Researcher: A phenylalanine sits in a loop at this site, beside a strand and the start of a helix. The target is an acetyltransferase (GNAT) family protein from Eubacteriales, possibly just one domain.

Target sequence: MVLAAARNEADKRIGGSDMFQMRYLAESDKEYWYTLDKHLPEAEFIKKVTDKRGYIILDDEKPIGILRYNMFWDNTPFLTLIYIDFAYHKKGYGRKAMEFWENEMFMVKAL

Starting minibinder, 79 residues: MKITELGSETFQLTEDITVKEILLTDEEGDVFFRFQPFDKNGKQLFNARSSAPVEDPEEAIKKAREFGKDLLEDILGEN

Co-folded model of the target and the binder:
């Protein structure tokens, strides 16, 4: 049955939730990433994927921007790039992405 | 790909935040900005990138600057 609770939840998400999300950068995101972060050396892209130091920013499952960071001195995160797709500016996404990332870094630091 | 800095300027985003905006170009002729906000102690807070999908370089610079400033105000502003 296609209407299983978990599958039903996935279908509903596709069907119309206006929801801000961020998820880890994956290798399959390479084409999208380079439409925005054109100059990132390929070796660094691979490291961002492998080390989970890159994110795709989404609204209602549509990519709207990117974010990447480095760890300095083994324990100091620094956001090396935030970039919201020009088509989606003035919608509060920069603030939402920053708040999400800062919360992620707080959780990492506390552990 | 080679990136060339065309110029930079600074401005105050807030009383406590100074921003360095750096205009850059690449070998393909695309233009874009790096925006680097600093706190009152001179510590860089993060790095943001801004560009606009416009063929005319002068218009691309204008729009990218506007968008980058809006992005920084969104992130660092009061609201």
């Amino acid at each position: 049955m296609v209407l299983a609770a978990a599958r039903n939840e996935a279908d509903k998400r596709i069907g119309g939730s206006d929801m801000f999300q961020m998820r880890y950068l994956a290798e399959s995101d390479k084409e999208y990433w380079y439409t925005l972060d054109k100059h990132l050396p390929e070796a660094e892209f691979i490291k961002k994927v492998t080390d989970k130091r890159g994110y795709i920013i989404l609204d209602d499952e549509k990519p709207i921007g990117i974010l990447r960071y480095n760890m300095f001195w083994d324990n100091t995160p620094f956001l090396t790039l935030i970039y919201i797709d020009f088509a989606y500016h003035k919608k509060g996404y920069g603030r939402k992405a920053m708040e999400f990332w800062e919360n992620e870094m707080f959780m990492v630091k506390a552990l | 790909m080679k990136i060339t800095e065309l110029g930079s300027e600074t401005f105050q985003l807030t009383e406590d935040i100074t921003v360095k905006e750096i205009l850059l170009t690449d070998e393909e002729g695309d233009v874009f900005f790096r925006f680097q906000p600093f706190d009152k102690n001179g510590k860089q807070l993060f790095n943001a990138r801004s560009s606009a999908p416009v063929e005319d370089p002068e218009e691309a610079i204008k729009k990218a600057r506007e968008f980058g400033k809006d992005l920084l105000e969104d992130i660092l502003g009061e609201n």

Modeller: That is target Phe86. The binder's fourth strand pairs with target Leu79 and Ile82, while its helix runs from target Phe86 to Met98. Every structure and binding effect here is computed, and none is measured.

Researcher: Take binder Phe32 to Leu with Ala48 to Val. Phe32 rests on target His39, and Ala48 grazes target Ile82. Does this mutant attach better?

Modeller: No, it is predicted to attach far less well, and no reliable complex emerges. Losing the ring or crowding the strand could be responsible. The start remains the running best.

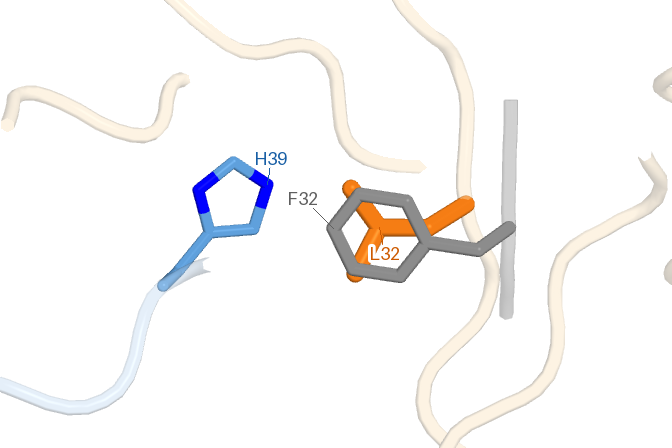
Phe32 to Leu beside target His39, with the old side chain gray, the new one orange and target residues blue. In every panel, a dashed line is a polar contact in that particular model; some don't hold up in repeat predictions, and the text doesn't count them.

Researcher: Ser51 hydrogen-bonds to target Tyr83, and Ala52 touches target Phe86. Is Ser51 to Asp with Ala52 to Arg likely to be harmful?

Modeller: Yes, the prediction is severe harm, with no trustworthy placement of the binder. Two charged side chains may suit these aromatic neighbours poorly.

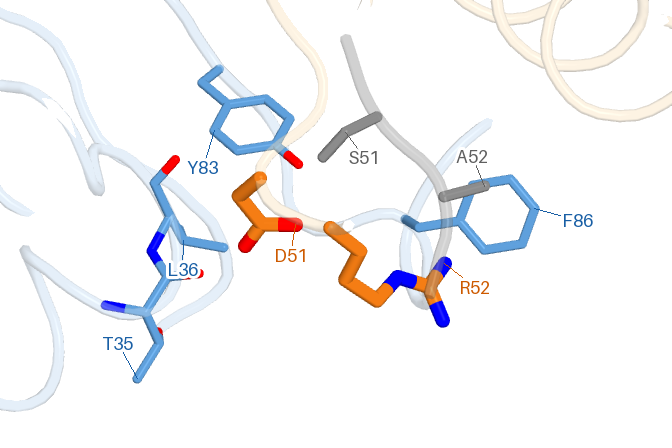
Ser51 to Asp and Ala52 to Arg, overlaid on the earlier pose, near target Tyr83 and Phe86.

Researcher: Gln44 touches target Phe78. Arg49 hydrogen-bonds to target His39, lies against Leu81 and Tyr83, and pairs with Ile82's backbone. How do Gln44 to Leu and Arg49 to Glu alter the interaction?

Modeller: The modelled interaction is diminished. Leu44 still touches target Phe78, and Glu49 keeps the strand contacts, but it loses the His39 bond and approaches target Asp37, which probably repels it. Binder Asp74 also loses its salt bridge to target Arg95.

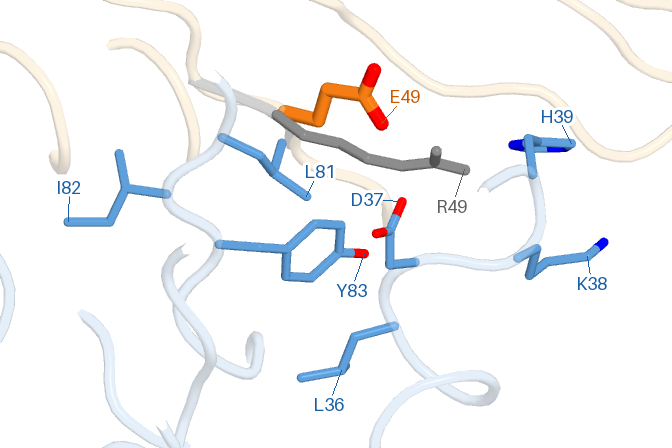
Arg49 to Glu near target Asp37, His39, Leu81 and Tyr83.

Researcher: Asp30 and Glu66 form salt bridges with target Lys38 and Lys90 respectively, and Phe67 covers target Ile84, Asp85, Phe86 and His89. Is Asp30 to Glu, Glu66 to Gln and Phe67 to Asn an upgrade?

Modeller: No, a predicted downgrade. Glu30 keeps its bridge, but Gln66 loses contact. Asn67 holds only target Phe86 and His89, and binder Ala52 and Lys63 leave Phe86. The missing ring or charge may explain it.

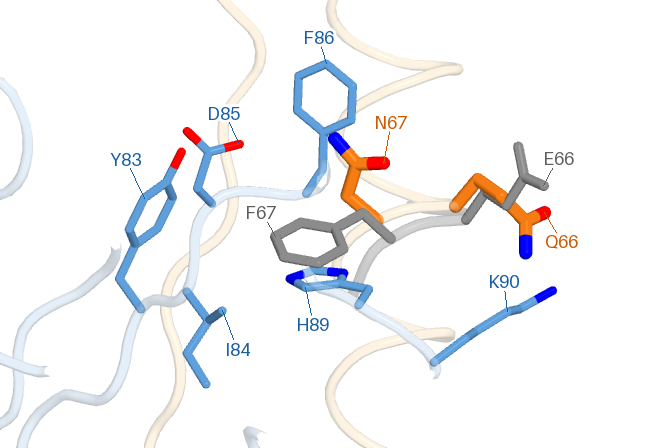
Phe67 to Asn and Glu66 to Gln near target Phe86, His89 and Lys90.

Researcher: What happens to affinity with Gln44 to His, next to target Phe78, and Phe67 to His, on the target's Ile84 to His89 stretch?

Modeller: Predicted affinity rises, making this the running best. His44 keeps target Phe78. His67 lies against target Phe86 and His89 and hydrogen-bonds to Ile84's backbone. A ring that also makes polar bonds plausibly suits this spot, though either mutation could contribute.

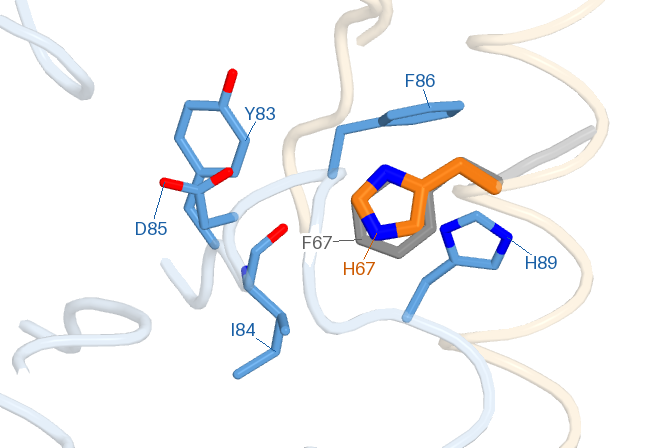
Phe67 to His beside target Ile84, Phe86 and His89.

Researcher: Ala60 has no steady target contact, and Lys63 leans on target Phe86. After Ala60 to Lys and Lys63 to Leu, does the binder attach better?

Modeller: Yes, it is expected to attach better, and both mutations join the running best. Lys60 stays clear of the target, while Leu63 meets target Phe86, perhaps offering a better nonpolar surface. Binder Arg49 also trades its hydrogen bond to target His39 for one to Leu36's backbone.

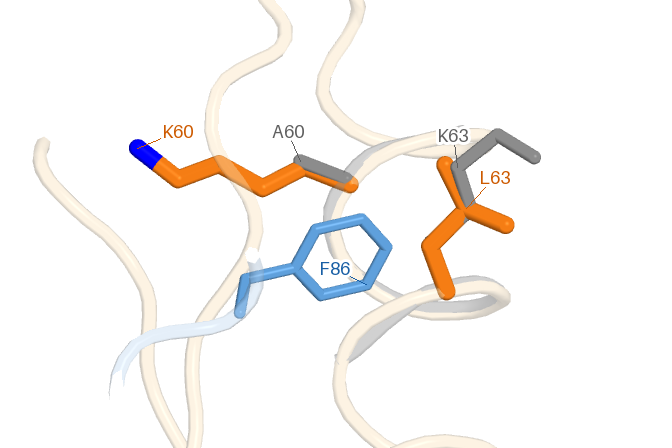
Lys63 to Leu and Ala60 to Lys, with target Phe86.

Researcher: Phe46 sits against target Leu79, Ile82 and Met98, and Ala52 against Phe86. Is Phe46 to His with Ala52 to Leu likely to hurt?

Modeller: Yes, it is predicted to be very harmful. His46 loses target Ile82. Leu52 touches target Phe86, but binder Pro53 and Leu63 no longer do. A polar ring in a greasy patch and crowding at 52 are both plausible causes.

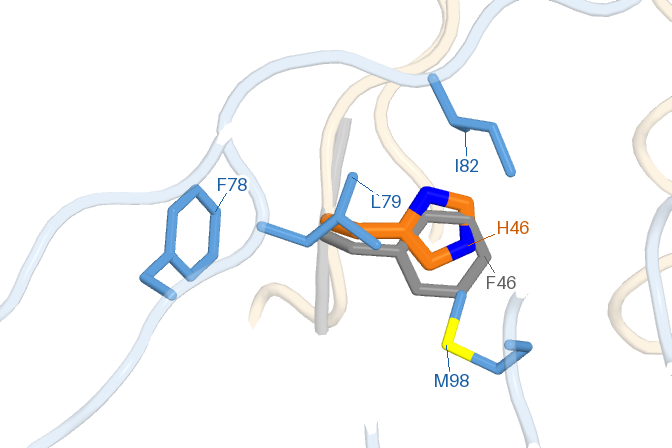
Phe46 to His near target Leu79, Ile82 and Met98.

Researcher: Asn47 pairs with the backbone of target Leu79 and Ile82 and hydrogen-bonds to Thr80's backbone. Leu71 skims target Ile82, Ile84 and Gly94. What do Asn47 to Asp and Leu71 to Arg do to the interaction?

Modeller: The computed interaction is greatly diminished. Asp47 keeps the pairing but loses the bond to target Thr80, probably because it lacks asparagine's donor group. Arg71 brings a charge against nonpolar target Ile84, which may also cost something.

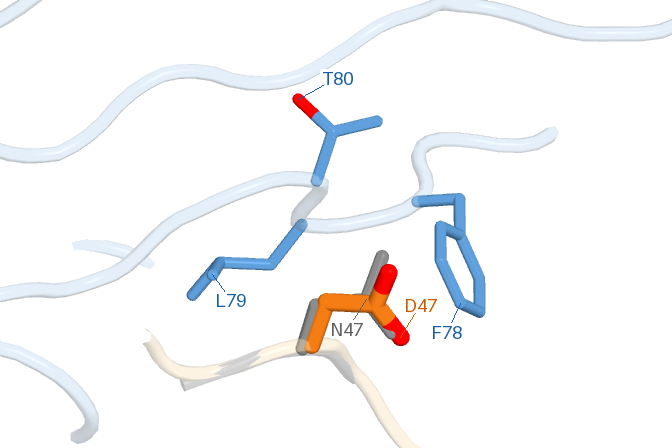
Asn47 to Asp beside target Leu79 and Thr80.

Researcher: Besides its strand contacts, Arg49 now forms a salt bridge with target Asp37 and sits near Arg68. Is Arg49 to Thr an upgrade, together with Phe46 to Asp at target Leu79, Ile82 and Met98?

Modeller: No, a large predicted downgrade, without a dependable pose. I suspect the carboxylate facing that hydrophobic patch, but threonine's share is unknown.

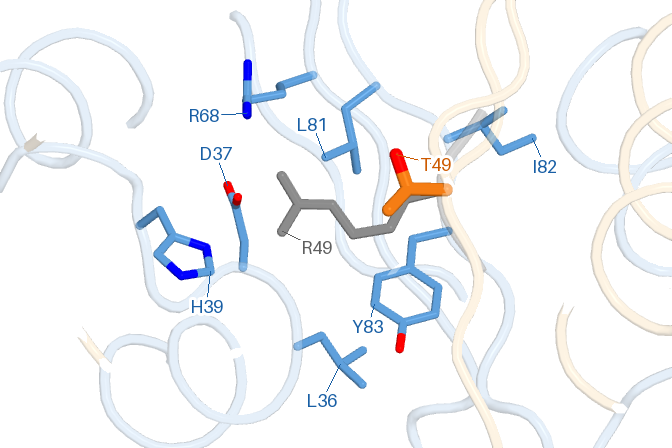
Arg49 to Thr, overlaid on the earlier pose, near target Asp37, Arg68 and Tyr83.

Researcher: Ile75 nestles against target Ile82, Gly94 and Met98, and Asn79 brushes target Arg95. Where does affinity go with Ile75 to Gln and Asn79 to Lys?

Modeller: Predicted affinity falls sharply. Gln75 keeps the same neighbours, Lys79 makes no lasting contact, and binder Phe46 loses target Ile82. An amide may fit poorly among these nonpolar groups.

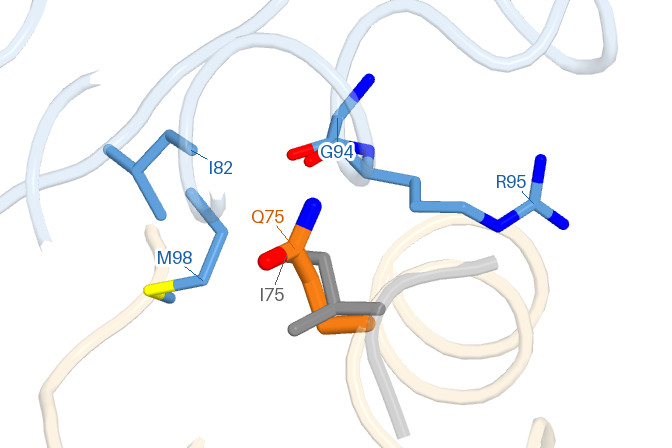
Ile75 to Gln near target Ile82, Gly94 and Met98.

Researcher: Met1 touches target His39, Glu78 has no steady partner, and Arg49 lies on target Leu81 and Tyr83, near Asp37 and Arg68. With Met1 to Asn, Arg49 to Val and Glu78 to Pro, does it attach better?

Modeller: Yes, better in the prediction, so all three enter the running best. Asn1 keeps target His39, and Pro78's backbone accepts a hydrogen bond from target Arg95. Val49 retains the strand contacts, giving up the bridge to target Asp37 but escaping the like charge of Arg68. Valine's preference for strands may help, though no mutation is isolated. The gain comes despite binder Asp26 and Glu28 losing their bridges to target Lys38.

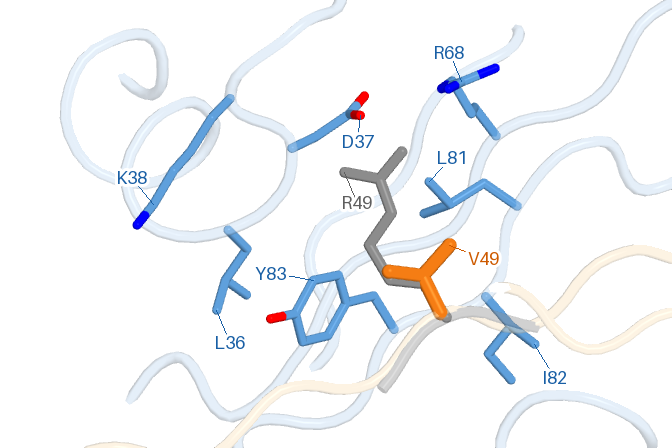
Arg49 to Val near target Asp37, Arg68, Leu81 and Tyr83.

Researcher: Are Asn1 to His, at target His39, and Phe46 to Tyr, at target Leu79, Ile82 and Met98, likely to be harmful?

Modeller: Yes, likely harmful by the prediction. His1 only grazes target His39, Tyr46 loses Ile82, and binder Asp74 and Gly77 lose bonds to target Arg95. The added hydroxyl may shift the ring out of place.

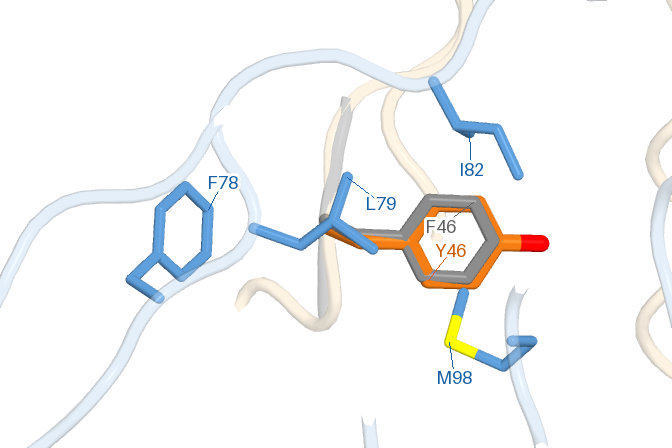
Phe46 to Tyr near target Leu79, Ile82 and Met98.

Researcher: Ile3 rests on target His39, and Ser50 just reaches target Tyr83. How does the interaction respond to Ile3 to Asn and Ser50 to Met, plus Phe46 to Tyr in its hydrophobic patch?

Modeller: It is predicted to be greatly diminished, and no convincing complex forms. Tyr46 appeared in a milder setback, so Asn3 or Met50 probably adds damage.

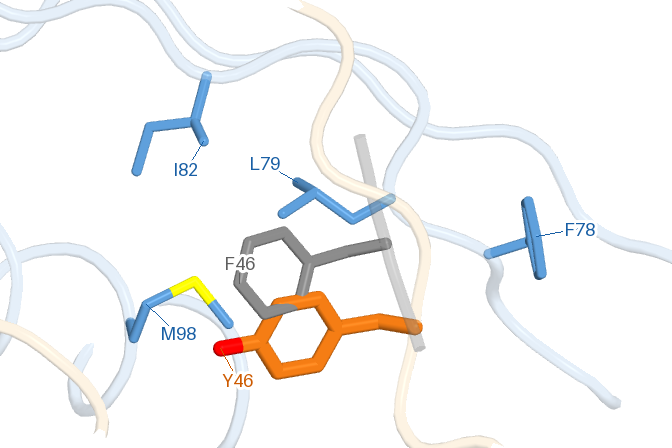
Phe46 to Tyr with target Phe78, Leu79, Ile82 and Met98.

Researcher: Leu63 touches target Phe86, and Asn79 now hydrogen-bonds to target Arg95. Is Leu63 to Trp with Asn79 to Gln an upgrade?

Modeller: No, a steep downgrade in the model. Gln79 loses its bond. Trp63 still meets target Phe86, but binder Ala52 leaves that ring and His67 loses its bond to target Ile84, suggesting that tryptophan crowds its neighbours.

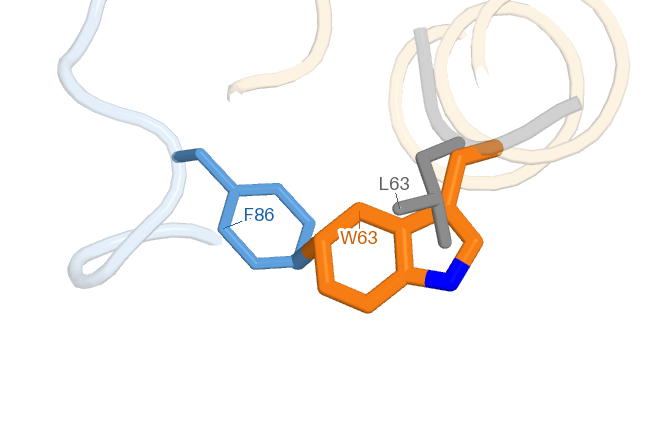
Leu63 to Trp beside target Phe86.

Researcher: Ala52 and Pro53 both touch target Phe86. What happens to affinity with Ala52 to Met and Pro53 to Phe?

Modeller: Computed affinity drops heavily. Met52 keeps the contact, but Phe53 has none. Binder Leu63 loses target Phe86, and His67 loses target Ile84. Extra bulk or the loss of proline's rigidity may distort this loop.

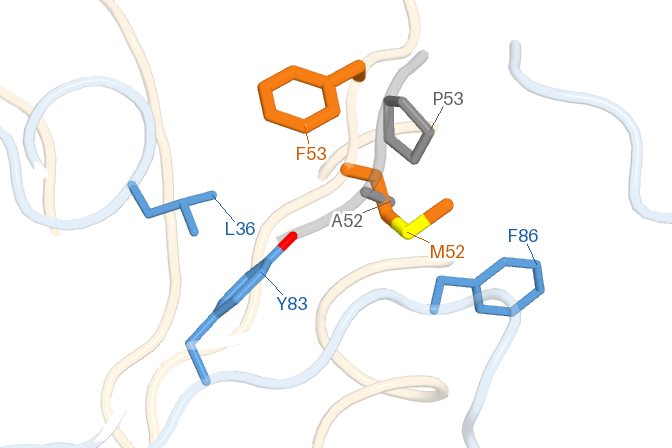
Ala52 to Met and Pro53 to Phe near target Tyr83 and Phe86.

Researcher: Next come Phe46 to Val at target Leu79, Ile82 and Met98, Ser50 to Ala at the edge of Tyr83, and Leu63 to Ile at Phe86. Does it attach better?

Modeller: No, it is expected to attach far less well. Ala50 and Ile63 keep their neighbours, while Val46 reaches only target Leu79. Valine seems too short to span the patch.

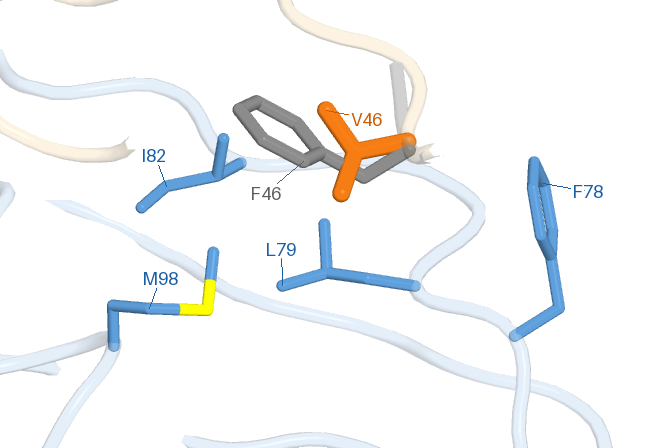
Phe46 to Val near target Leu79, Ile82 and Met98.

Researcher: Would Asn1 to His, at target His39, and Ile75 to Pro, at target Ile82, Gly94 and Met98, do harm?

Modeller: Yes, serious predicted harm, leaving no credible pose. Proline lacks a backbone NH and probably disrupts the end of the binder's helix, though His1 may contribute.

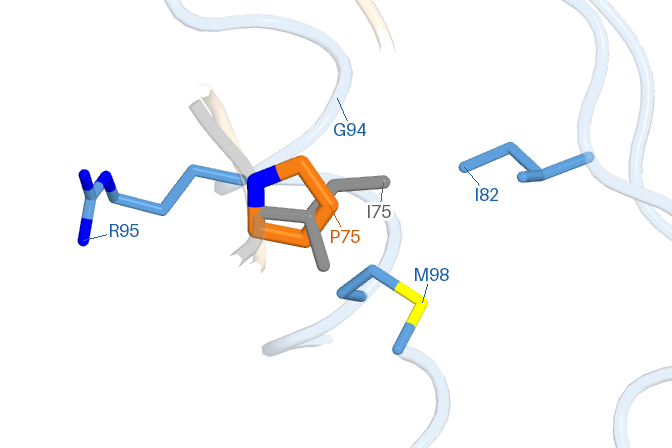
Ile75 to Pro near target Ile82, Gly94 and Met98.

Researcher: Leu45 skims target Phe78, and Ile75 contacts target Ile82, Gly94 and Met98. How do Leu45 to Ile and Ile75 to Trp alter the interaction?

Modeller: The modelled interaction is much diminished. Ile45 still skims target Phe78, but Trp75 keeps only Met98, and binder Asp74 loses its hydrogen bonds to the backbone of target Gly94 and Arg95. The large ring probably pushes the helix away.

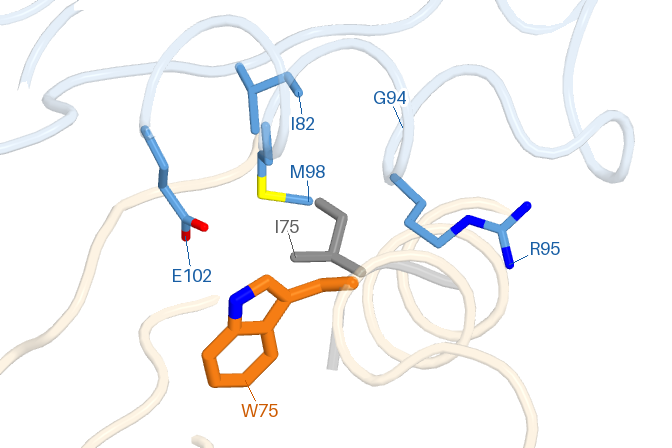
Ile75 to Trp near target Ile82, Gly94, Arg95 and Met98.

Researcher: Which design is best overall?

Modeller: The one carrying Asn1, His44, Val49, Lys60, Leu63, His67 and Pro78. It is predicted to bind far better than the start, with a confidently modelled interface.

Final sequence: NKITELGSETFQLTEDITVKEILLTDEEGDVFFRFQPFDKNGKHLFNAVSSAPVEDPEEKIKLAREHGKDLLEDILGPN

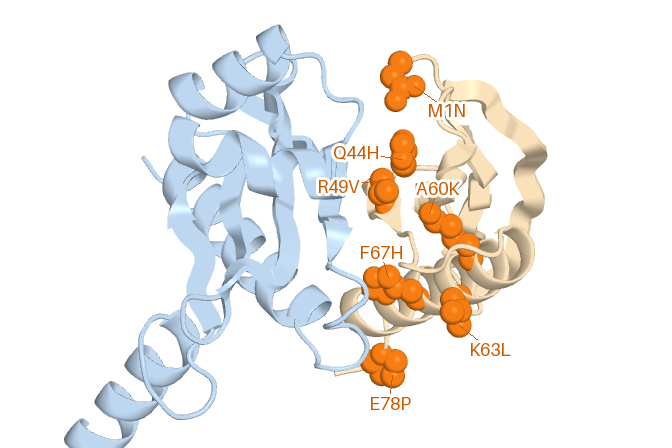
The final complex, with the target pale blue, the binder pale orange and the changed side chains as orange spheres.

Researcher: What does this target want from a binder?

Modeller: The predictions favor a strand paired with target Leu79 and Ile82, with binder Asn47 bonding to target Thr80 and Val49 lying on target Leu81 and Tyr83. The hydrophobic patch around target Ile82 and Met98 prefers Phe46 and Ile75. Target Phe86 suits compact Ala52 and Pro53, nonpolar Leu63, and His67, whose ring also bonds to target Ile84's backbone.

At the edges, binder Ile3, Asp26 and Phe32 meet target His39. Acidic Asp30 and Asp70 pair with target Lys38 and Lys90, and Asp74 caps the target helix at Gly94 and Arg95.

Since the mutations all came in groups, individual preferences are inferences. Still, the predictions argue against polar or smaller residues at binder 46, acids at 47 or 49, extra bulk at 52, tryptophan at 63, and polar, oversized or helix-breaking residues at 75.